The target is a nucleotidyltransferase domain-containing protein from an unclassified Halogeometricum. Its binding site brings together helices, strands and loops, offering a cluster of aspartates, exposed backbone and several hydrophobic side chains. The binder is a nanobody of 112 residues, numbered sequentially along the chain.

Target sequence: MTGKSGKSPEEIAEITGGDIEEIRAAFESVRIIRAPENTDTEDIATHVRSIAARNDLTLDKVIVYGSVARQEATSESDVDLVVVSADFVDVGFHERAGGIYWEWDTDRYPVPDLIALTPEEFEQRRMREGDVVQIAAQQGLHF

Starting nanobody: EVQLVESGGGLVQAGGSLRLSCVASGITVELSYLAWYRQPPGNERDWVATIIRELTFYADSVKGRFTVSRDNAKNTLYLQMNSLEPEDTATYYCWDMQRDIWGQGTLVTVSS

Computed backbone of the complex, before any changes:
């Protein structure tokens, strides 16, 4: 793998006299950085709703918040989501989002980080000072 | 099973310091959205501080005195409390916002 200059770690070490292990660590860091995934929030919301439909879930709200919503995402950013559905009533918290996580297209979109709420839970938490759901409701993009 | 266990509370004189710990199991603190809340005796639970990824937020009453942080190697959330006042007396809880799980709390008593 070549760095930004197009040179291998070994070539850079020879040219600069630098420590090969430090140069390799820098190249390893560059390897982790990938081309940006699709961070178009409307496409992400459509993706979520299509998965929900396949899982017989009707989503009352989809909120994209965090760095993706602020257009500050990096290649390592997750996409932060609140999803609201009456279909989550009497469904255990960890069971609500399973289909969305399982069917998520990780090749096209950033890894999702979901908070799945009933409408009543959403109303309670959006009114709670300090709650991330309040931040999402106030500052997120609603779909 | 997700668990959050607070510790580090105790009796401290006004002006003193304490560091609270919230040790997590079943989740990864680095990836979680976490908060500290407190419940003063006979009162409702009040927000103290929130940490979401790289971002931290504080209630006005604690800004400049309290600091929330993580130790990812120990899977632990901390609340460093400095310049404590009697009004800081409360049971302190950590909360996982994504899973809606609360700890049992740790009591802090600040004497005048």
């Amino acid at each position: 793998m070549t760095g930004k200059s197009g040179k291998s770690p070994e070539e850079i070490a020879e040219i600069t006299g630098g420590d090969i292990e430090e140069i390799r660590a820098a190249f390893e860091s560059v390897r982790i950085i990938r081309a940006p995934e699709n961070t178009d929030t409307e496409d992400i919301a459509t993706h979520v709703r299509s998965i929900a439909a396949r899982n017989d879930l009707t989503l009352d709200k989809v909120i994209v918040y965090g760095s993706v919503a602020r257009q500050e995402a990096t290649s390592e950013s997750d996409v932060d989501l609140v999803v609201v559905s009456a279909d989550f009533v009497d469904v255990g918290f960890h069971e609500r989002a399973g289909g969305i996580y399982w069917e998520w297209d990780t090749d096209r979109y950033p890894v999702p980080d979901l908070i799945a709420l009933t409408p009543e839970e959403f109303e309670q938490r959006r009114m709670r000072e300090g709650d991330v759901v309040q931040i999402a409701a106030q500052q997120g993009l609603h779909f | 099973e997700v668990q959050l266990v607070e510790s580090g509370g105790g009796l401290v004189q006004a002006g003193g310091s304490l560091r609270l710990s919230c040790v997590a199991s079943g989740i990864t603190v680095e990836l979680s959205y976490l908060a500290w809340y407190r419940q003063p005796p006979g009162n409702e639970r009040d927000w103290v501080a929130t940490i979401i990824r790289e971002l931290t937020f504080y209630a006005d009453s604690v800004k400049g005195r309290f600091t929330v942080s993580r130790d990812n190697a120990k899977n632990t959330l901390y609340l460093q409390m400095n310049s404590l006042e009697p009004e800081d007396t409360a049971t302190y809880y950590c909360w996982d916002m994504q899973r809606d799980i609360w700890g049992q709390g740790t009591l802090v008593t600040v004497s005048s």

All structures and effects described here are computed predictions, not measurements. In the starting complex, the binder's Tyr33, Arg53 and Gln98 face the target's acidic cluster of Asp78, Asp80 and Asp113. Binder residues Tyr37, Trp47, Thr50, Ile52, Phe57, Trp95 and Met97 line the target segment from Arg125 to Ile135. Each mutant is made from, and compared with, the best design so far, called the parent.

If R53I/D100A is engineered into this binder, the target is predicted to find it a far looser partner. In the parent, Arg53 of CDR2 forms salt bridges with the acidic cluster, while Asp100 of CDR3 only grazes the target's Arg128. The mutant cannot be placed reliably. Lost charge pairing is a plausible cause, but either mutation could contribute.

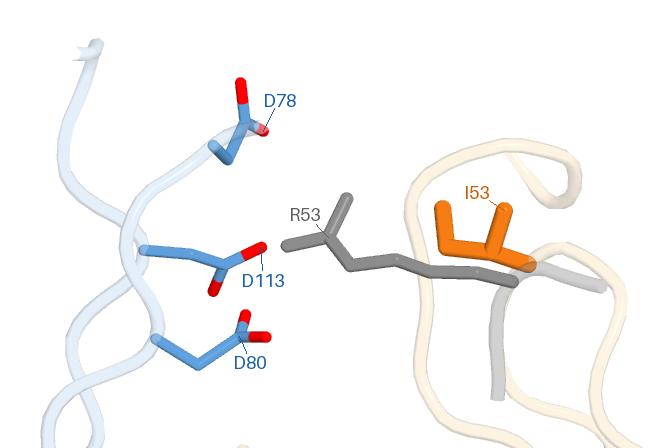
R53I overlaid on the parent pose, with the old side chain gray, the new one orange, and target Asp78, Asp80 and Asp113 blue. Each close-up shows one of several predicted models, with close polar atoms joined by dashes; some don't hold up in repeat predictions, and the text doesn't count them.

If D100S is introduced alone, binding is expected to weaken. The mutant has no dependable pose, and the aspartate's marginal contact with target Arg128 hardly explains why. Longer-range attraction to the target's arginines may play a part.

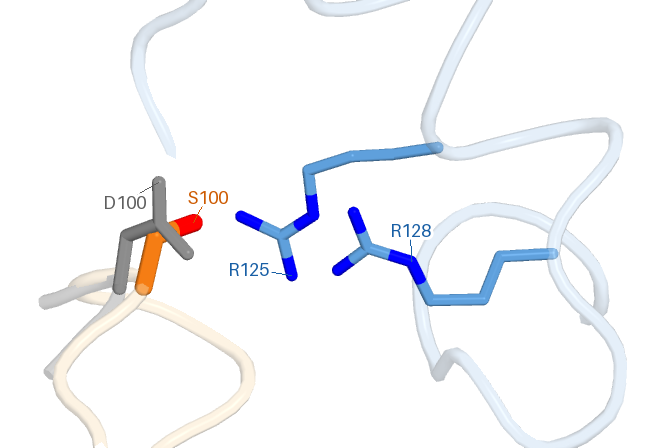
D100S overlaid on the parent pose, near target Arg125 and Arg128.

Should T50S be adopted, the target is predicted to be held more tightly. Either residue at this CDR2 position hydrogen-bonds to the backbone of target Gly130; elsewhere, the binder's Arg53 stops packing against Asp78. Shedding threonine's methyl group may let the hydroxyl sit more comfortably against the loop. This mutant becomes the parent.

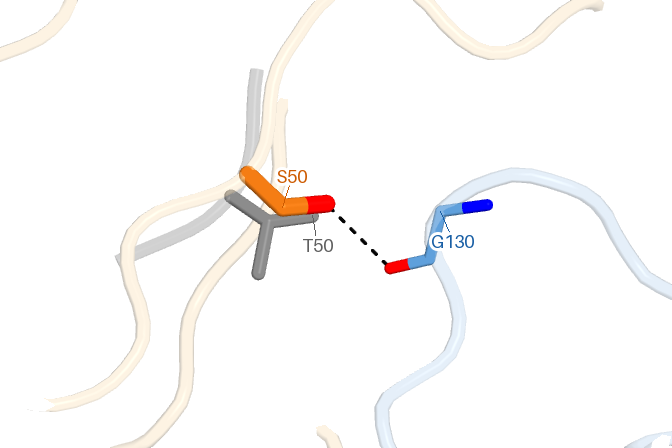
T50S beside target Gly130.

With I52L, the binder is modelled as a far looser partner. Ile52 in CDR2 rests against target Val132, whereas the leucine mutant finds no convincing placement. The two side chains are equal in size and similarly hydrophobic, which suggests that the position of the branch matters.

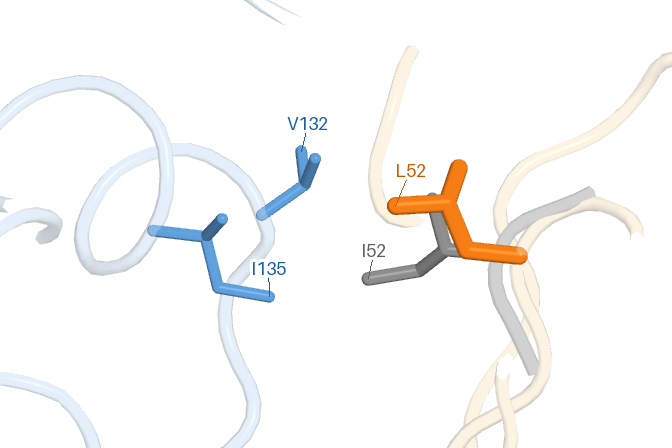
I52L overlaid on the parent pose, near target Val132 and Ile135.

If Y33F/I52S is introduced, predicted binding weakens sharply. The parent's Tyr33, in CDR1, lies against target Tyr65, Asp80 and Val132 and hydrogen-bonds to Asp80. The mutations remove both its hydroxyl and the hydrophobic bulk that Ile52 presents to Val132. No reliable complex emerges, and this mutant cannot separate the two losses.

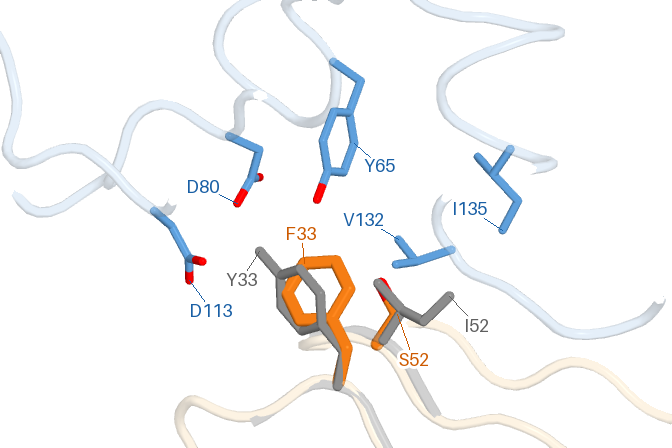
Y33F/I52S overlaid on the parent pose, with target Tyr65, Asp80, Asp113, Val132 and Ile135.

Should D100E be adopted, the target is expected to be held more weakly. In the current parent, Asp100 leans on target Phe93. Glutamate keeps that contact and adds salt bridges to target Arg125 and Arg128, so the contacts do not account for the decline. Ion pairs may fail to repay the cost of desolvating and ordering a longer side chain.

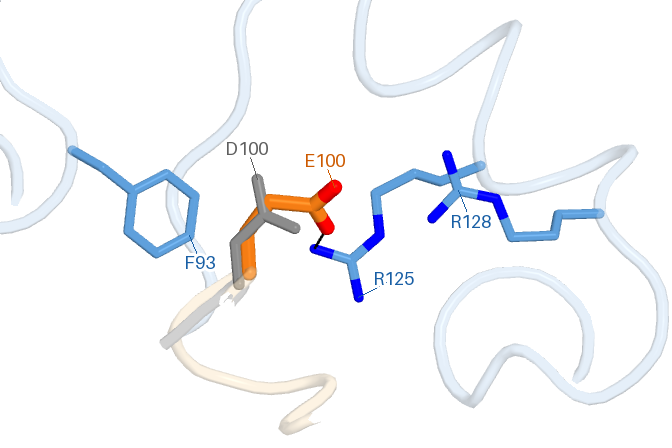
D100E with target Phe93, Arg125 and Arg128.

Engineering in S50N gives what is predicted to be a much looser partner. Asparagine, like serine, hydrogen-bonds to the backbone of target Gly130. Keeping that bond is apparently insufficient, perhaps because the larger amide fits poorly so close to the loop.

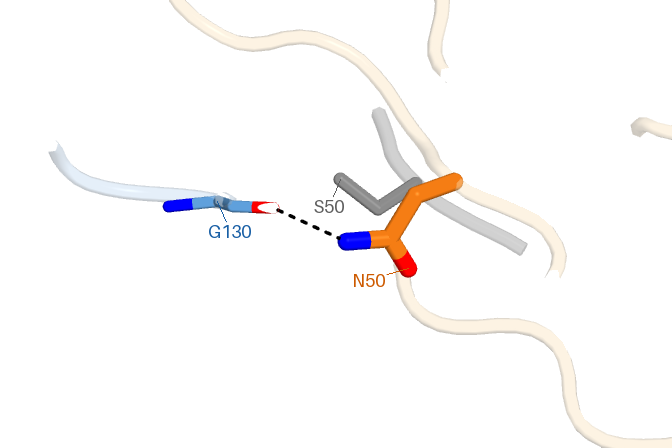
S50N beside target Gly130.

If D100I is introduced, computed binding falls steeply. Isoleucine might seem suited to replace aspartate against target Phe93, yet the mutant has no trustworthy pose. Since serine and glutamate also fall short, the position appears to prefer a side chain that is both short and acidic.

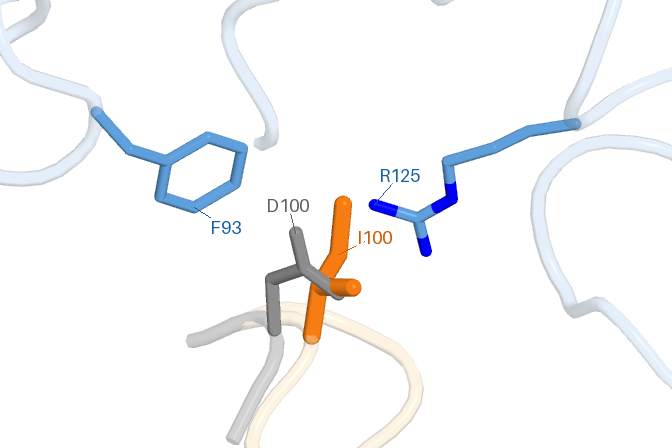
D100I overlaid on the parent pose, near target Phe93 and Arg125.

Should R53K be adopted, the target is predicted to be held about equally tightly. Lysine preserves the salt bridge that Arg53 makes with target Asp80 in this parent, and the binder's Tyr33 gains a hydrogen bond to target Asp113. Positive charge may therefore matter more than the group that carries it. With no clear gain, arginine stays.

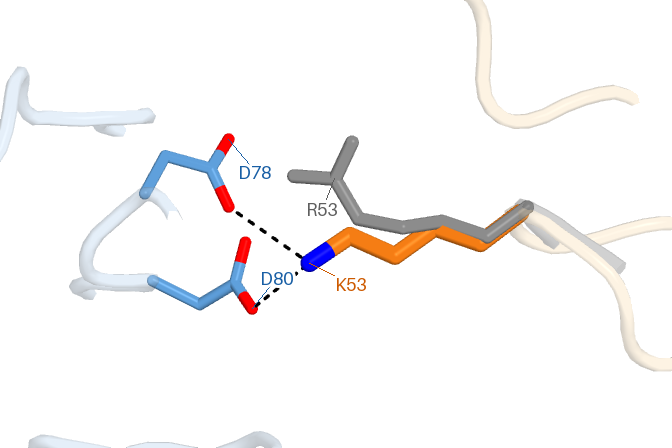
R53K with target Asp78 and Asp80, the parent overlaid on the mutant pose.

If S50G is engineered in, the target is expected to find the binder a far looser partner. Glycine removes the side chain of the residue that hydrogen-bonds to target Gly130, and the binding geometry becomes uncertain. The missing hydroxyl, added backbone flexibility or both could be responsible.

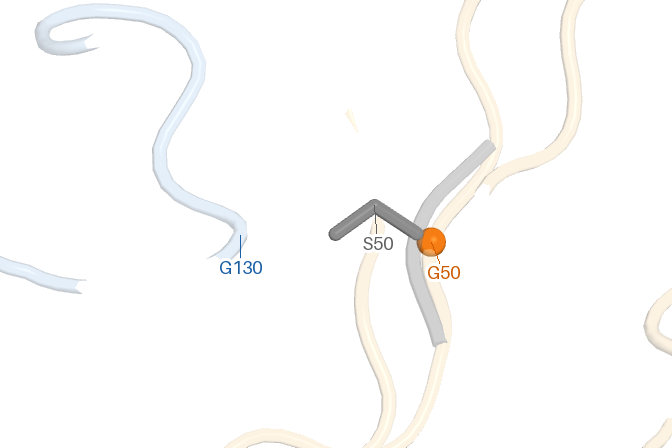
S50G overlaid on the parent pose, beside target Gly130.

When Y33F is introduced by itself, modelled binding weakens greatly. Phenylalanine retains the ring that lies against target Tyr65 and Val132 but cannot donate the side-chain hydrogen bond to Asp80, and no settled pose results. A wholly nonpolar ring seems ill suited to the edge of the acidic cluster.

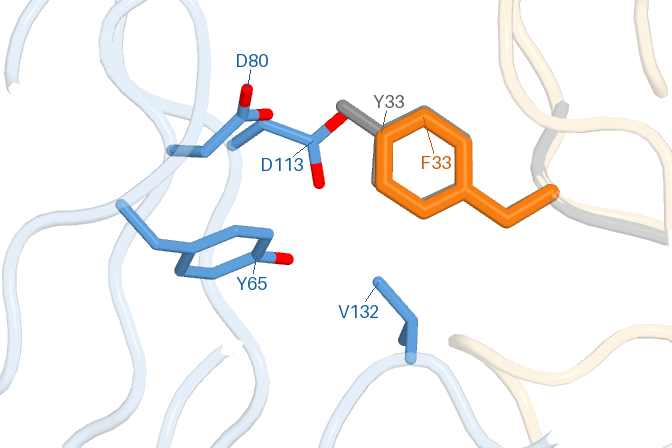
Y33F overlaid on the parent pose, with target Tyr65, Asp80, Asp113 and Val132.

Should M97W be adopted, the predicted hold on the target is far weaker. Met97 in CDR3 nestles against target Asp131 and Val132, while its backbone hydrogen-bonds to Arg125. The tryptophan mutant cannot be positioned with confidence, probably because a rigid indole does not fit where flexible methionine does.

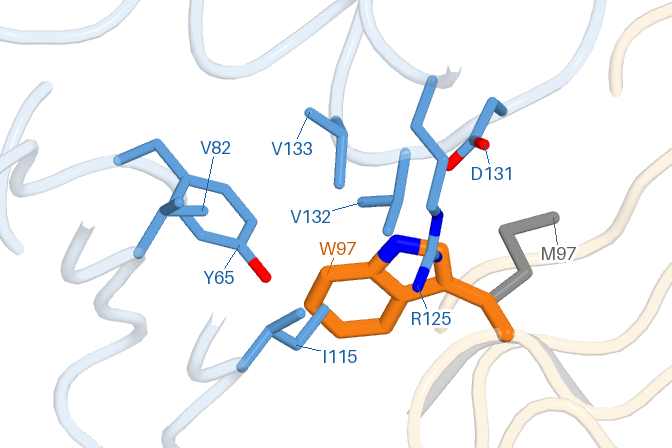
M97W overlaid on the parent pose, among target residues including Arg125, Asp131 and Val132.

With F57Y engineered in, the target is predicted to find the binder a tighter partner. Both rings at this CDR2 position sit against target Ile135, and no new hydrogen bond to the target appears, leaving the gain unexplained by the contacts. The mutation is carried forward.

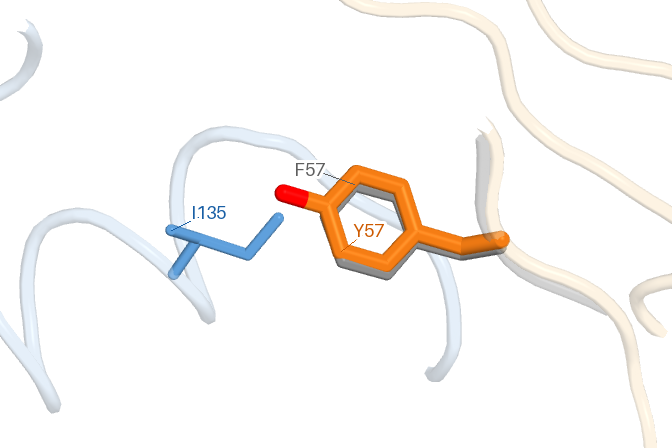
F57Y beside target Ile135.

If Y33H/L55I is introduced, binding is expected to improve. His33 keeps tyrosine's contact with target Val132, but exchanges the Asp80 hydrogen bond and the packing against Tyr65 and Asp80 for a hydrogen bond to Tyr65. In CDR2, Leu55 has no persistent target contact, and Ile55 merely brushes target Arg70. A smaller ring that remains polar may suit the site, although neither mutation can be credited alone. Both enter the parent.

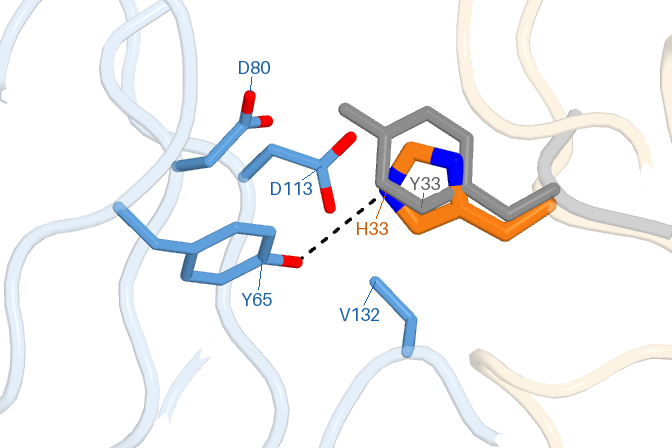
Y33H with target Tyr65, Asp80, Asp113 and Val132.

Should R99F be adopted, the target is predicted to be held more weakly. Arg99 in CDR3 only skims target Phe93 and His94, whereas phenylalanine packs against His94. However, the binder's His33 loses its hydrogen bond to target Tyr65, and its Gln98 no longer packs against target Ile115. The local gain seems to come at the expense of fit elsewhere.

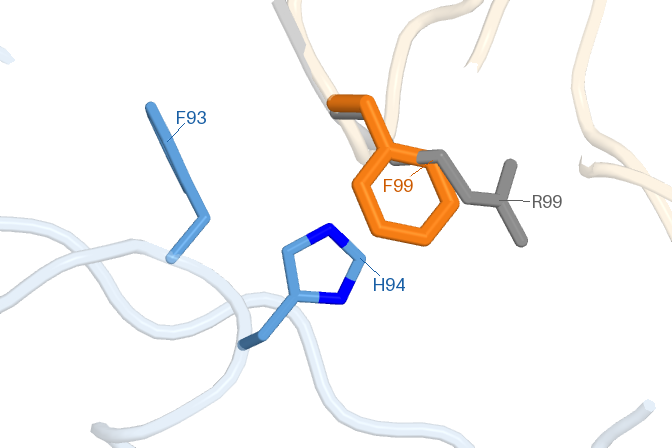
R99F with target Phe93 and His94.

Engineering in S50A/R99A yields a far looser partner in the prediction. Ala50 loses serine's hydrogen bond and scarcely reaches target Gly130, while Ala99, like arginine, stays at the fringe of target Phe93 and His94. The binder's Arg53 gains packing against target Asp113. The lost hydroxyl is the likelier cause, in keeping with S50G, but R99A may contribute.

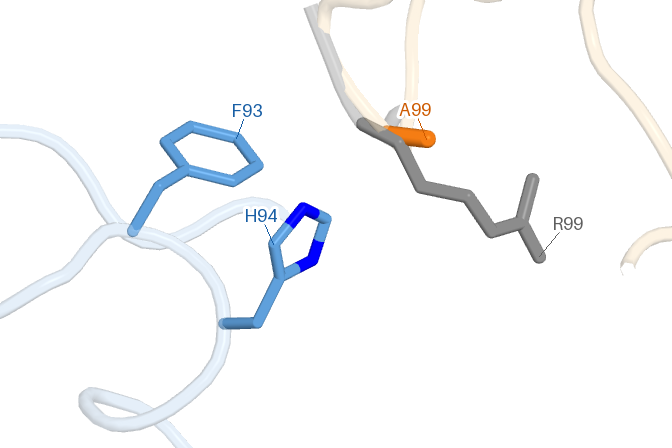
R99A with target Phe93 and His94.

If H33Y/S50T is introduced, restoring two starting residues, predicted binding weakens. Tyr33 recovers its earlier packing and hydrogen-bonds to target Asp80 in place of Tyr65, and Thr50 keeps the bond to target Gly130. Meanwhile, the binder's Arg53 loses its salt bridge to target Asp113, and Gln98 its packing against target Ile115. The result supports His33 and Ser50 as a pair, and both are retained.

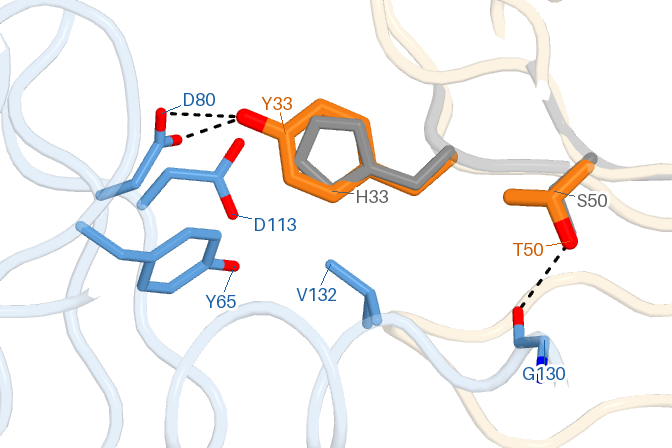
H33Y/S50T with target Tyr65, Asp80, Asp113, Gly130 and Val132, the parent overlaid on the mutant pose.

The best design overall carries Y33H/T50S/L55I/F57Y. Its interface is modelled with confidence, and it is predicted to bind far better than the starting nanobody.

Final sequence: EVQLVESGGGLVQAGGSLRLSCVASGITVELSHLAWYRQPPGNERDWVASIIREITYYADSVKGRFTVSRDNAKNTLYLQMNSLEPEDTATYYCWDMQRDIWGQGTLVTVSS

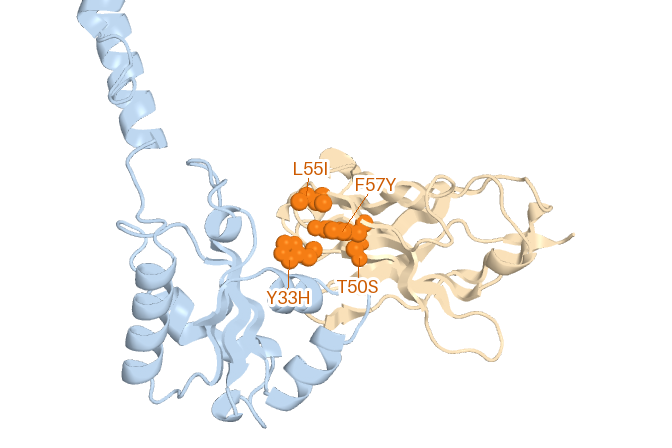
The final complex, with the target pale blue, the binder pale orange and the mutated side chains as orange spheres.

The predictions favor a binder that meets the target's acidic cluster with a positive charge at position 53, either arginine or lysine, and a hydrogen-bonding ring at 33, histidine in the best design. The binder's Gln98 adds a hydrogen bond to target Asp113 and packing against Ile115. Along the target segment from Arg125 to Ile135, the favored binder residues are a small hydroxyl-bearing serine at 50, a β-branched isoleucine at 52, tyrosine at 57 and flexible methionine at 97. The binder's Tyr37, Trp47 and Trp95 supply aromatic packing there, though their tolerance of change is untested.

At the margin, the predictions favor keeping the binder's Arg99 and Asp100, even over replacements that make additional contacts. They disfavor a nonpolar ring at 33, a larger or hydroxyl-free residue at 50, shifted branching at 52, a bulky ring at 97, and large hydrophobic side chains at 99 or 100.